The target was the molybdate transport system regulatory protein from Alphaproteobacteria.

Target sequence: MLKIKIQIYCGDEIAMGPGKADLLDAIVSEGSISGAGRKLGMSYRRCWLLVDVMNRCWDMPLVATSSEGARLTERGAEILRDYRDLQEKVCTAGAQGGRALEQYVRAQPLAARAQS

Starting minibinder sequence: GARERALRYIREQAENPEERRLARRASREFRRRVREAERESGPPSDAEIERIKRRALNILFDP

Co-folded model of the target and the binder:
């Protein structure tokens, strides 16, 4: 099975990747950072660190917080949508382009050789 | 010093067993990159240590 992970860098930090995109989706569905963390099995502190990275990497903040919880900004929603569209296009192209390679892949690996 | 503070920071970001496993991987990557920088350019500045820390933290944040 072909697996593809797309990461967009801003300098030495990852501005967007599968985990950060999943966190944005969870913020939309849960309405708070803490709720998103619970849904994803991610500590509250880690959620905030990821949000901080995203809010510093893009031309505008992606996540806004208030007394009522957390939501995506308009730019955050645009970036998430465009990232998911990119992800879908790459996965579709990869599935088609990767079929030739997958024809050679065993269903299970051969037994490992004993090594010294 | 800055190296020790960076390692402490990485460790302190982990709050559950999986995050602790990732933090250990990040700490190993941090040490590896610091040694590489030392070989290439001598002792890294505090600014370079911060950069190396941020790169190593990708393991914890985007495993």
């Amino acid at each position: 099975m072909l697996k593809i992970k797309i990461q967009i860098y801003c300098g030495d930090e990852i501005a967007m990747g599968p985990g950060k995109a999943d966190l944005l989706d969870a913020i939309v569905s849960e309405g708070s950072i803490s709720g998103a963390g619970r849904k994803l099995g991610m500590s509250y502190r880690r959620c905030w660190l990821l949000v901080d990275v995203m809010n510093r990497c893009w031309d505008m903040p992606l996540v806004a917080t208030s007394s009522e919880g957390a939501r995506l900004t308009e730019r955050g929603a645009e970036i998430l949508r465009d990232y998911r569209d990119l992800q879908e296009k790459v996965c579709t192209a990869g599935a088609q382009g990767g079929r030739a390679l997958e024809q050679y892949v065993r269903a299970q690996p051969l037994a490992a050789r004993a090594q010294s | 010093g800055a190296r020790e503070r960076a390692l402490r920071y990485i460790r302190e970001q982990a709050e559950n067993p999986e995050e602790r496993r990732l933090a250990r991987r990040a700490s190993r990557e941090f040490r590896r990159r610091v040694r590489e920088a030392e070989r290439e350019s001598g002792p890294p500045s505090d600014a370079e240590i911060e950069r190396i820390k941020r790169r190593a933290l990708n393991i914890l944040f985007d495993p």

All structures and changes in binding described here were computed, and none was measured in the laboratory.

## Mutant 1

The binder replacements Q13→W/E19→Q/F61→Y were predicted to reduce affinity. In the starting design, Q13 hydrogen-bonded to target R45, E19 hydrogen-bonded to target S43, and F61 rested on the target's hydrophobic L49, L50 and V53. The mutant could not be placed reliably, so the fate of these contacts was unknown, and the starting design was kept.

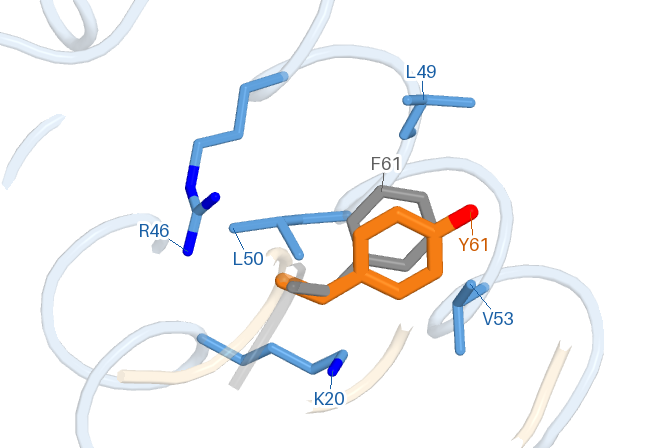
Binder F61→Y beside target K20, R46, L49, L50 and V53, with the old side chain gray, the new one orange and target residues blue. Here and below, any dashes link polar atoms that lie close in one sampled model; the description keeps to bonds found in a majority of the models.

## Mutant 2

With Q13→L/F61→D, predicted affinity rose sharply. D61 gave up some hydrophobic contact but formed a salt bridge with target K20, previously the partner of binder D62. L13 lay against target R45 and made a backbone hydrogen bond to target S43.

Elsewhere, binder E12 and E19 gained salt bridges to target R45 and R46, respectively, and binder N16 bonded to the backbone of target G41, although E19 lost one hydrogen bond. Better charge pairing with this basic surface probably contributed, but neither replacement was tested alone. Both were carried forward.

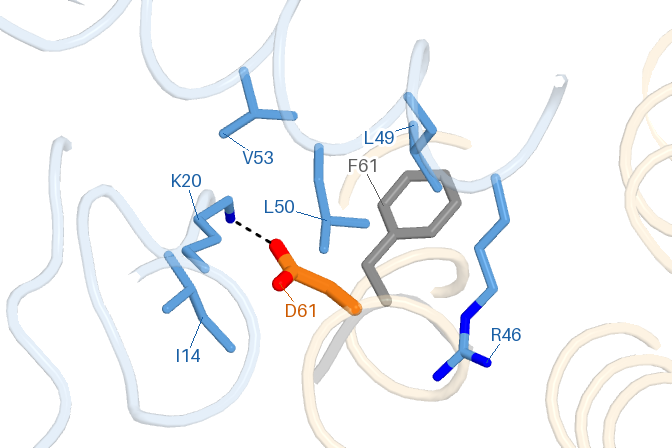
Binder F61→D among target I14, K20, R46, L49, L50 and V53.

## Mutant 3

The predicted effect of E19→I/R55→N was strongly negative. Binder E19 had paired with target R46, and binder R55 with target D12. No dependable complex emerged, but neither neutral replacement could form a salt bridge, a plausible reason for the decline.

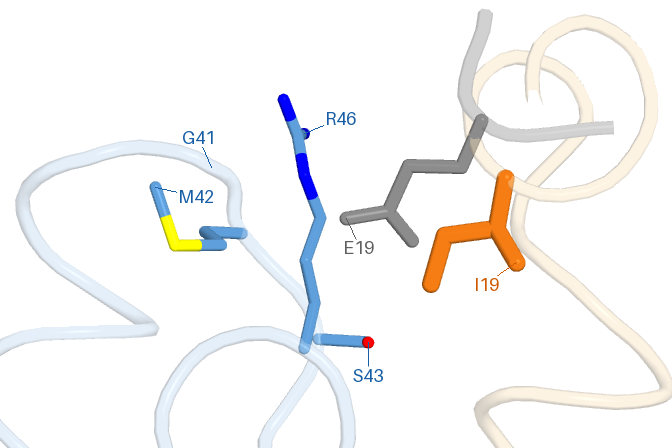
Binder E19→I, overlaid on the earlier pose, near target G41, M42, S43 and R46.

## Mutant 4

E12→D/L57→W/D61→M was expected to reduce affinity greatly. The original side chains had contacted target R45, L49 and K20, respectively. Shortening one acid, enlarging the leucine or removing the charge facing K20 could each have hurt, and the binding geometry was too uncertain to distinguish them.

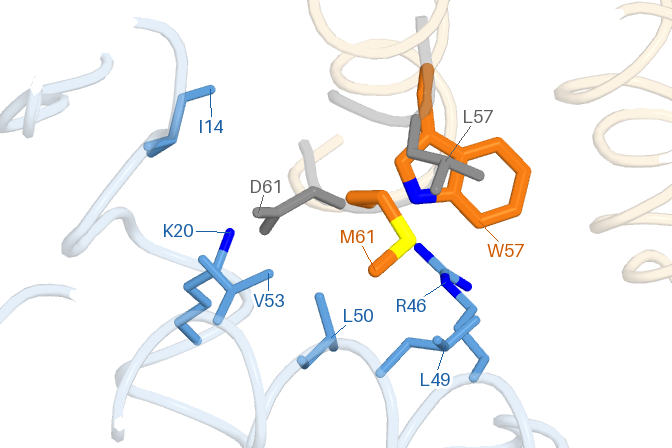
Binder D61→M and L57→W near target K20, L49, L50 and V53.

## Mutant 5

Predicted affinity fell steeply with E29→L/D61→F/P63→L. Binder E29 had made no lasting contact, while the backbone of P63 had bonded to target K5. No reliable arrangement was found, although restoring phenylalanine at position 61 necessarily removed that residue's salt bridge to target K20.

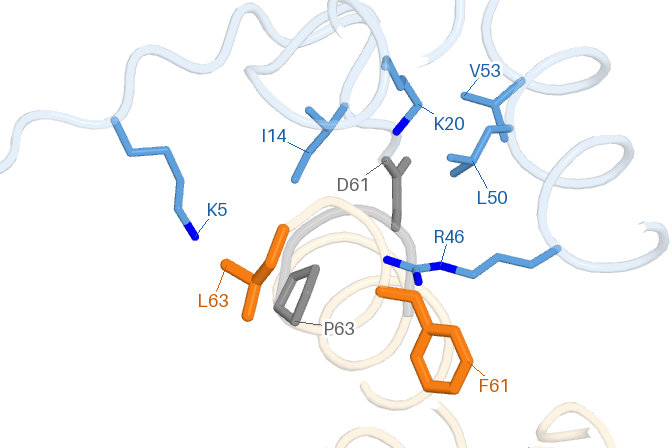
Binder D61→F and P63→L with target K5, I14, K20 and L50.

## Mutant 6

L13→Q/R55→S was predicted to be very harmful. L13 had leaned on target R45, and R55 had formed a salt bridge with target D12. The mutant's placement was unresolved, but a more polar side chain at 13 or the missing charge at 55 may have been responsible.

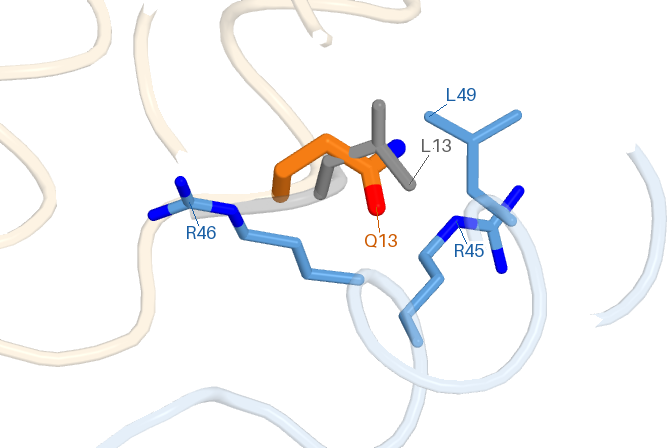
Binder L13→Q beside target R45, R46 and L49.

## Mutant 7

E12→N/E15→G was expected to enhance affinity. Binder E12 had paired with target R45 and E15 had rested on target S43, whereas their successors only grazed those residues. Binder E19 regained a hydrogen bond to S43, but the contacts did not clearly explain the gain. This became the best design so far.

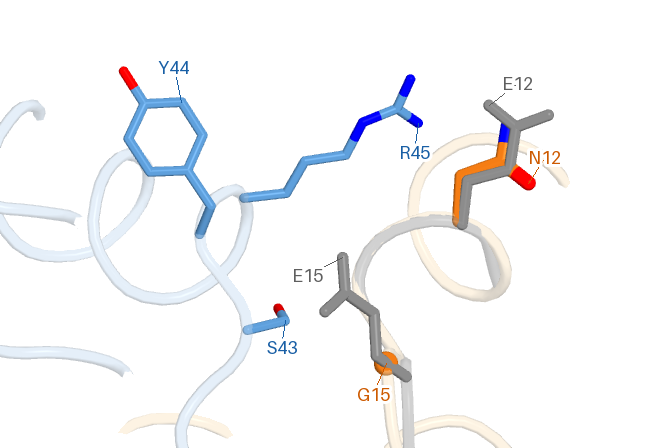
Binder E15→G and E12→N near target S43, Y44 and R45.

## Mutant 8

For N16→S/D61→Q, the predicted effect was negative. The shorter S16 lost the hydrogen bond to the backbone of target G41, and binder E19 lost one to target S43. Q61 touched target L49 and L50 and still reached K20, but through a hydrogen bond instead of a salt bridge. Weaker polar anchoring may have outweighed that packing.

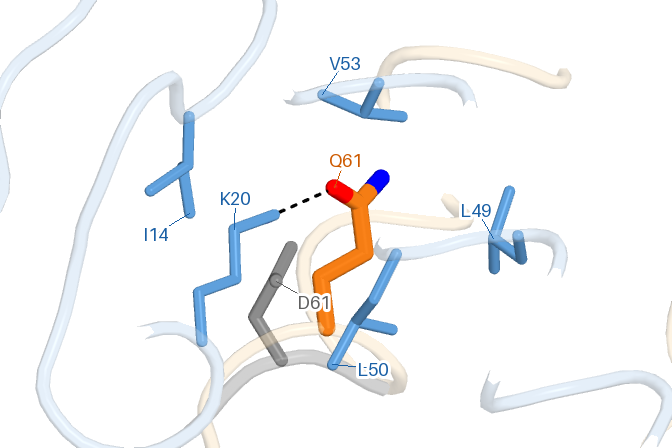
Binder D61→Q among target I14, K20, L49, L50 and V53.

## Mutant 9

Y9→Q/E19→F lowered predicted affinity substantially. Y9 had only brushed target L49, whereas E19 had nestled against target M42, hydrogen-bonded to S43 and paired with R46. The complex could not be modelled with confidence, but a phenyl ring's inability to replace those polar bonds seemed the likelier cause.

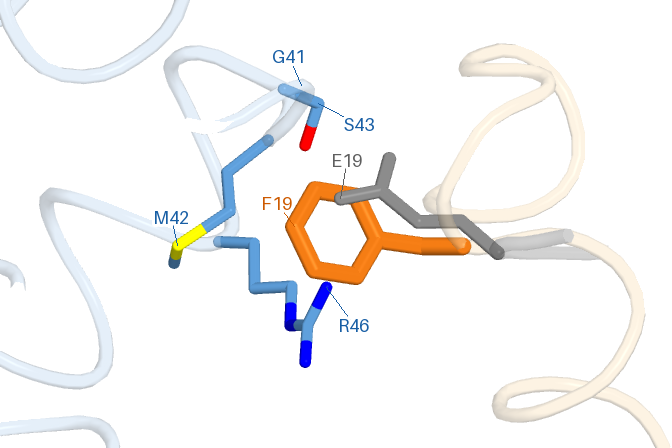
Binder E19→F, superimposed on the earlier pose, beside target G41, M42, S43 and R46.

## Mutant 10

A large loss of affinity was predicted for A14→V/L57→V/D62→T. A14 had scarcely met the target, and L57 had touched target L49. D62 had hydrogen-bonded to target K5, Q7 and the backbone of G19. Threonine may have suited that network poorly, though no trustworthy structure showed this.

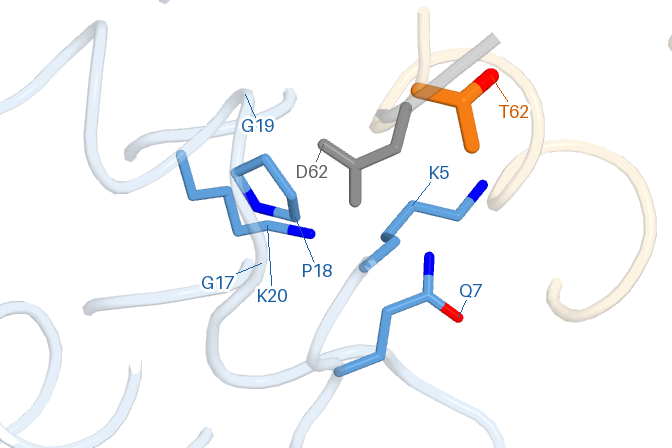
Binder D62→T near target K5, Q7, G17, P18, G19 and K20.

## Mutant 11

L22→A/L57→R was predicted to be highly harmful. Binder position 22 lost a marginal contact with target R46. R57 still lay on target L49 and gained a salt bridge to target E13, but came close to the target's like-charged R56. Binder L13 and N16 also lost their hydrogen bonds. Repulsion and those losses may have outweighed the new ion pair.

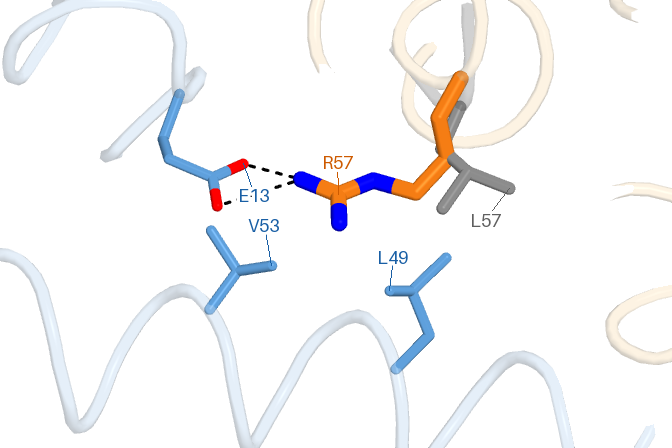
Binder L57→R beside target E13, L49 and V53.

## Mutant 12

With D61→F/D62→Y, predicted affinity dropped markedly. Aromatic rings replaced the aspartate paired with target K20 and the one bonded to target Q7 and G19. No convincing binding mode remained, consistent with this patch preferring small acidic side chains.

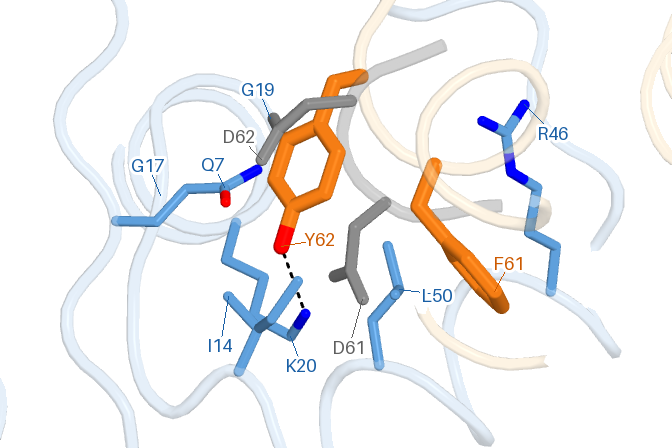
Binder D62→Y and D61→F near target Q7, I14, G19 and K20.

## Mutant 13

N12→E/E19→N was expected to reduce affinity severely. Position 12 regained the glutamate that had once paired with target R45, while position 19 lost length and the charge that engaged target R46. The mutant's orientation was uncertain, and either replacement could have contributed.

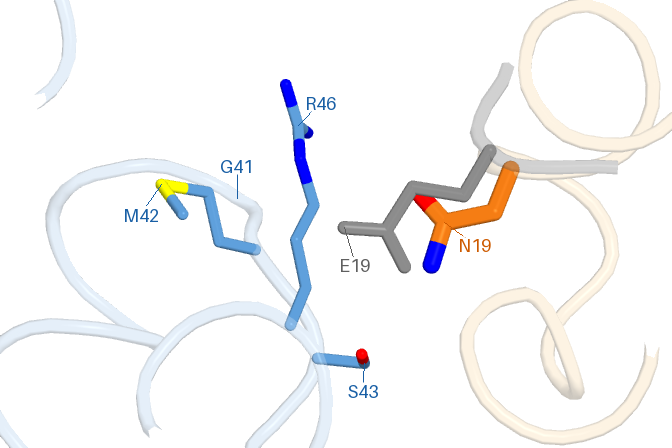
Binder E19→N, laid onto the earlier pose, with target G41, M42, S43 and R46.

## Mutant 14

The predicted effect of L13→Y/E19→Q/N58→Y was strongly negative. L13 had lain against target R45 and L49, while N58 had touched target I14 and bonded to the backbone of D12. Bulky rings may have fitted poorly, and Q19 lacked the charge to pair with target R46. Without a reliable complex, these explanations remained tentative.

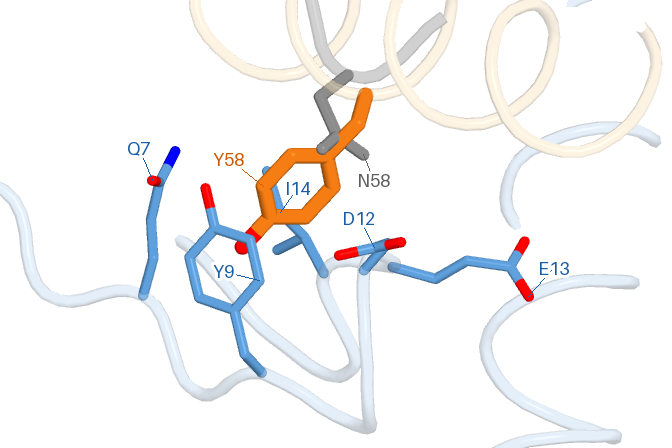
Binder N58→Y, overlaid on the earlier pose, near target Q7, Y9, D12, E13 and I14.

## Mutant 15

Predicted affinity fell sharply with E19→D/D61→A. D19 kept the salt bridge to target R46 and one hydrogen bond to S43, but no longer reached that serine's backbone or target M42. A61 bonded to target K20 only through its backbone. Binder N58 gained a hydrogen bond while N16 lost one. Reach at 19, charge at 61 or both probably mattered.

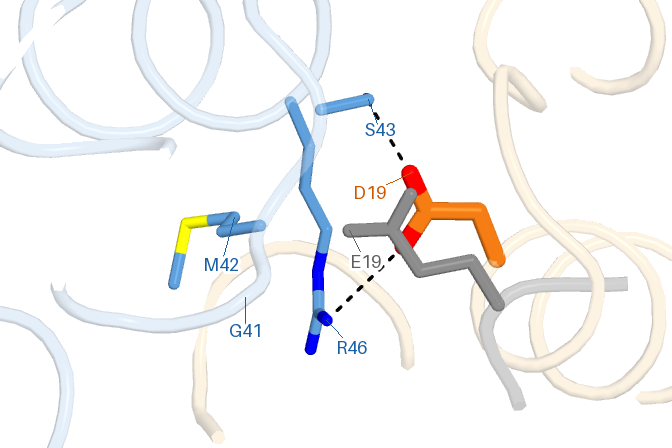
Binder E19→D beside target G41, M42, S43 and R46.

## Mutant 16

G15→E/K53→Q/L60→F was predicted to be helpful. F60 preserved the backbone hydrogen bond to target R46 and added packing against R46 and L49. E15 again rested on target S43, Q53 made no lasting contact, and binder E19 lost one hydrogen bond to S43. The ring's broader surface offered a plausible explanation, though its effect was not isolated. All three replacements entered the best design so far.

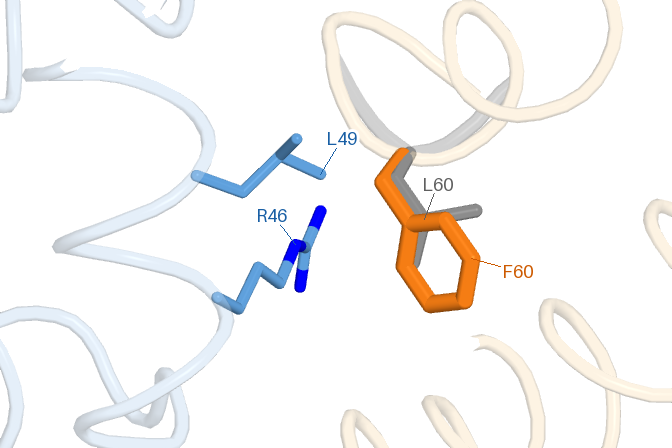
Binder L60→F next to target R46 and L49.

## Mutant 17

N58→F/D61→N/D62→A was expected to reduce affinity greatly. The original residues had supplied a hydrogen bond to the backbone of target D12, the salt bridge to target K20, and bonds to target Q7 and G19. The mutant found no well-defined position, perhaps because neighbouring polar anchors changed together.

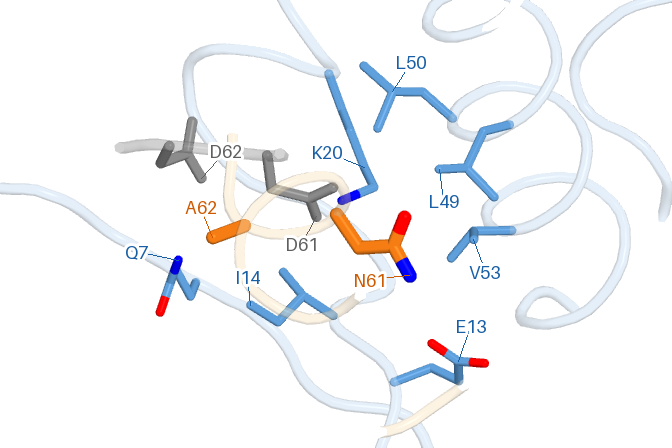
Binder D61→N and D62→A near target Q7, I14, K20 and L50.

## The resulting design

Mutant 16 was the best overall, with a confidently modelled interface and much higher predicted affinity than the start. It carried E12→N/Q13→L/K53→Q/L60→F/F61→D, position 15 having returned to glutamate.

Final sequence: GARERALRYIRNLAENPEERRLARRASREFRRRVREAERESGPPSDAEIERIQRRALNIFDDP

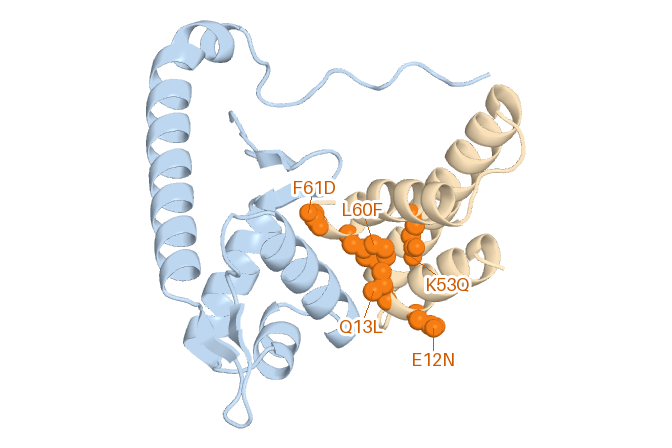
The final complex, with the target pale blue, the binder pale orange and side chains that differ from the start as orange spheres.

The predictions favored a binder with two acidic anchors. One was glutamate at 19, long enough to reach the backbone of target S43 while pairing with R46. The other was a pair of aspartates, 61 facing target K20 and 62 bonding to target K5, Q7 and G19. Hydrophobic binder residues L13, L57 and F60 gathered around target L49, while binder N16 and N58 supplied hydrogen bonds to the target's backbone and R55 lay against target D12.

The predictions disfavored designs that neutralized the anchors, shortened residue 19, put aromatic rings at 13, 58, 61 or 62, or brought a positive charge at 57 near target R56. Not every salt bridge was needed, since the design improved while losing the one at binder position 12. Because replacements always came in groups, these preferences were inferences about each position rather than isolated effects.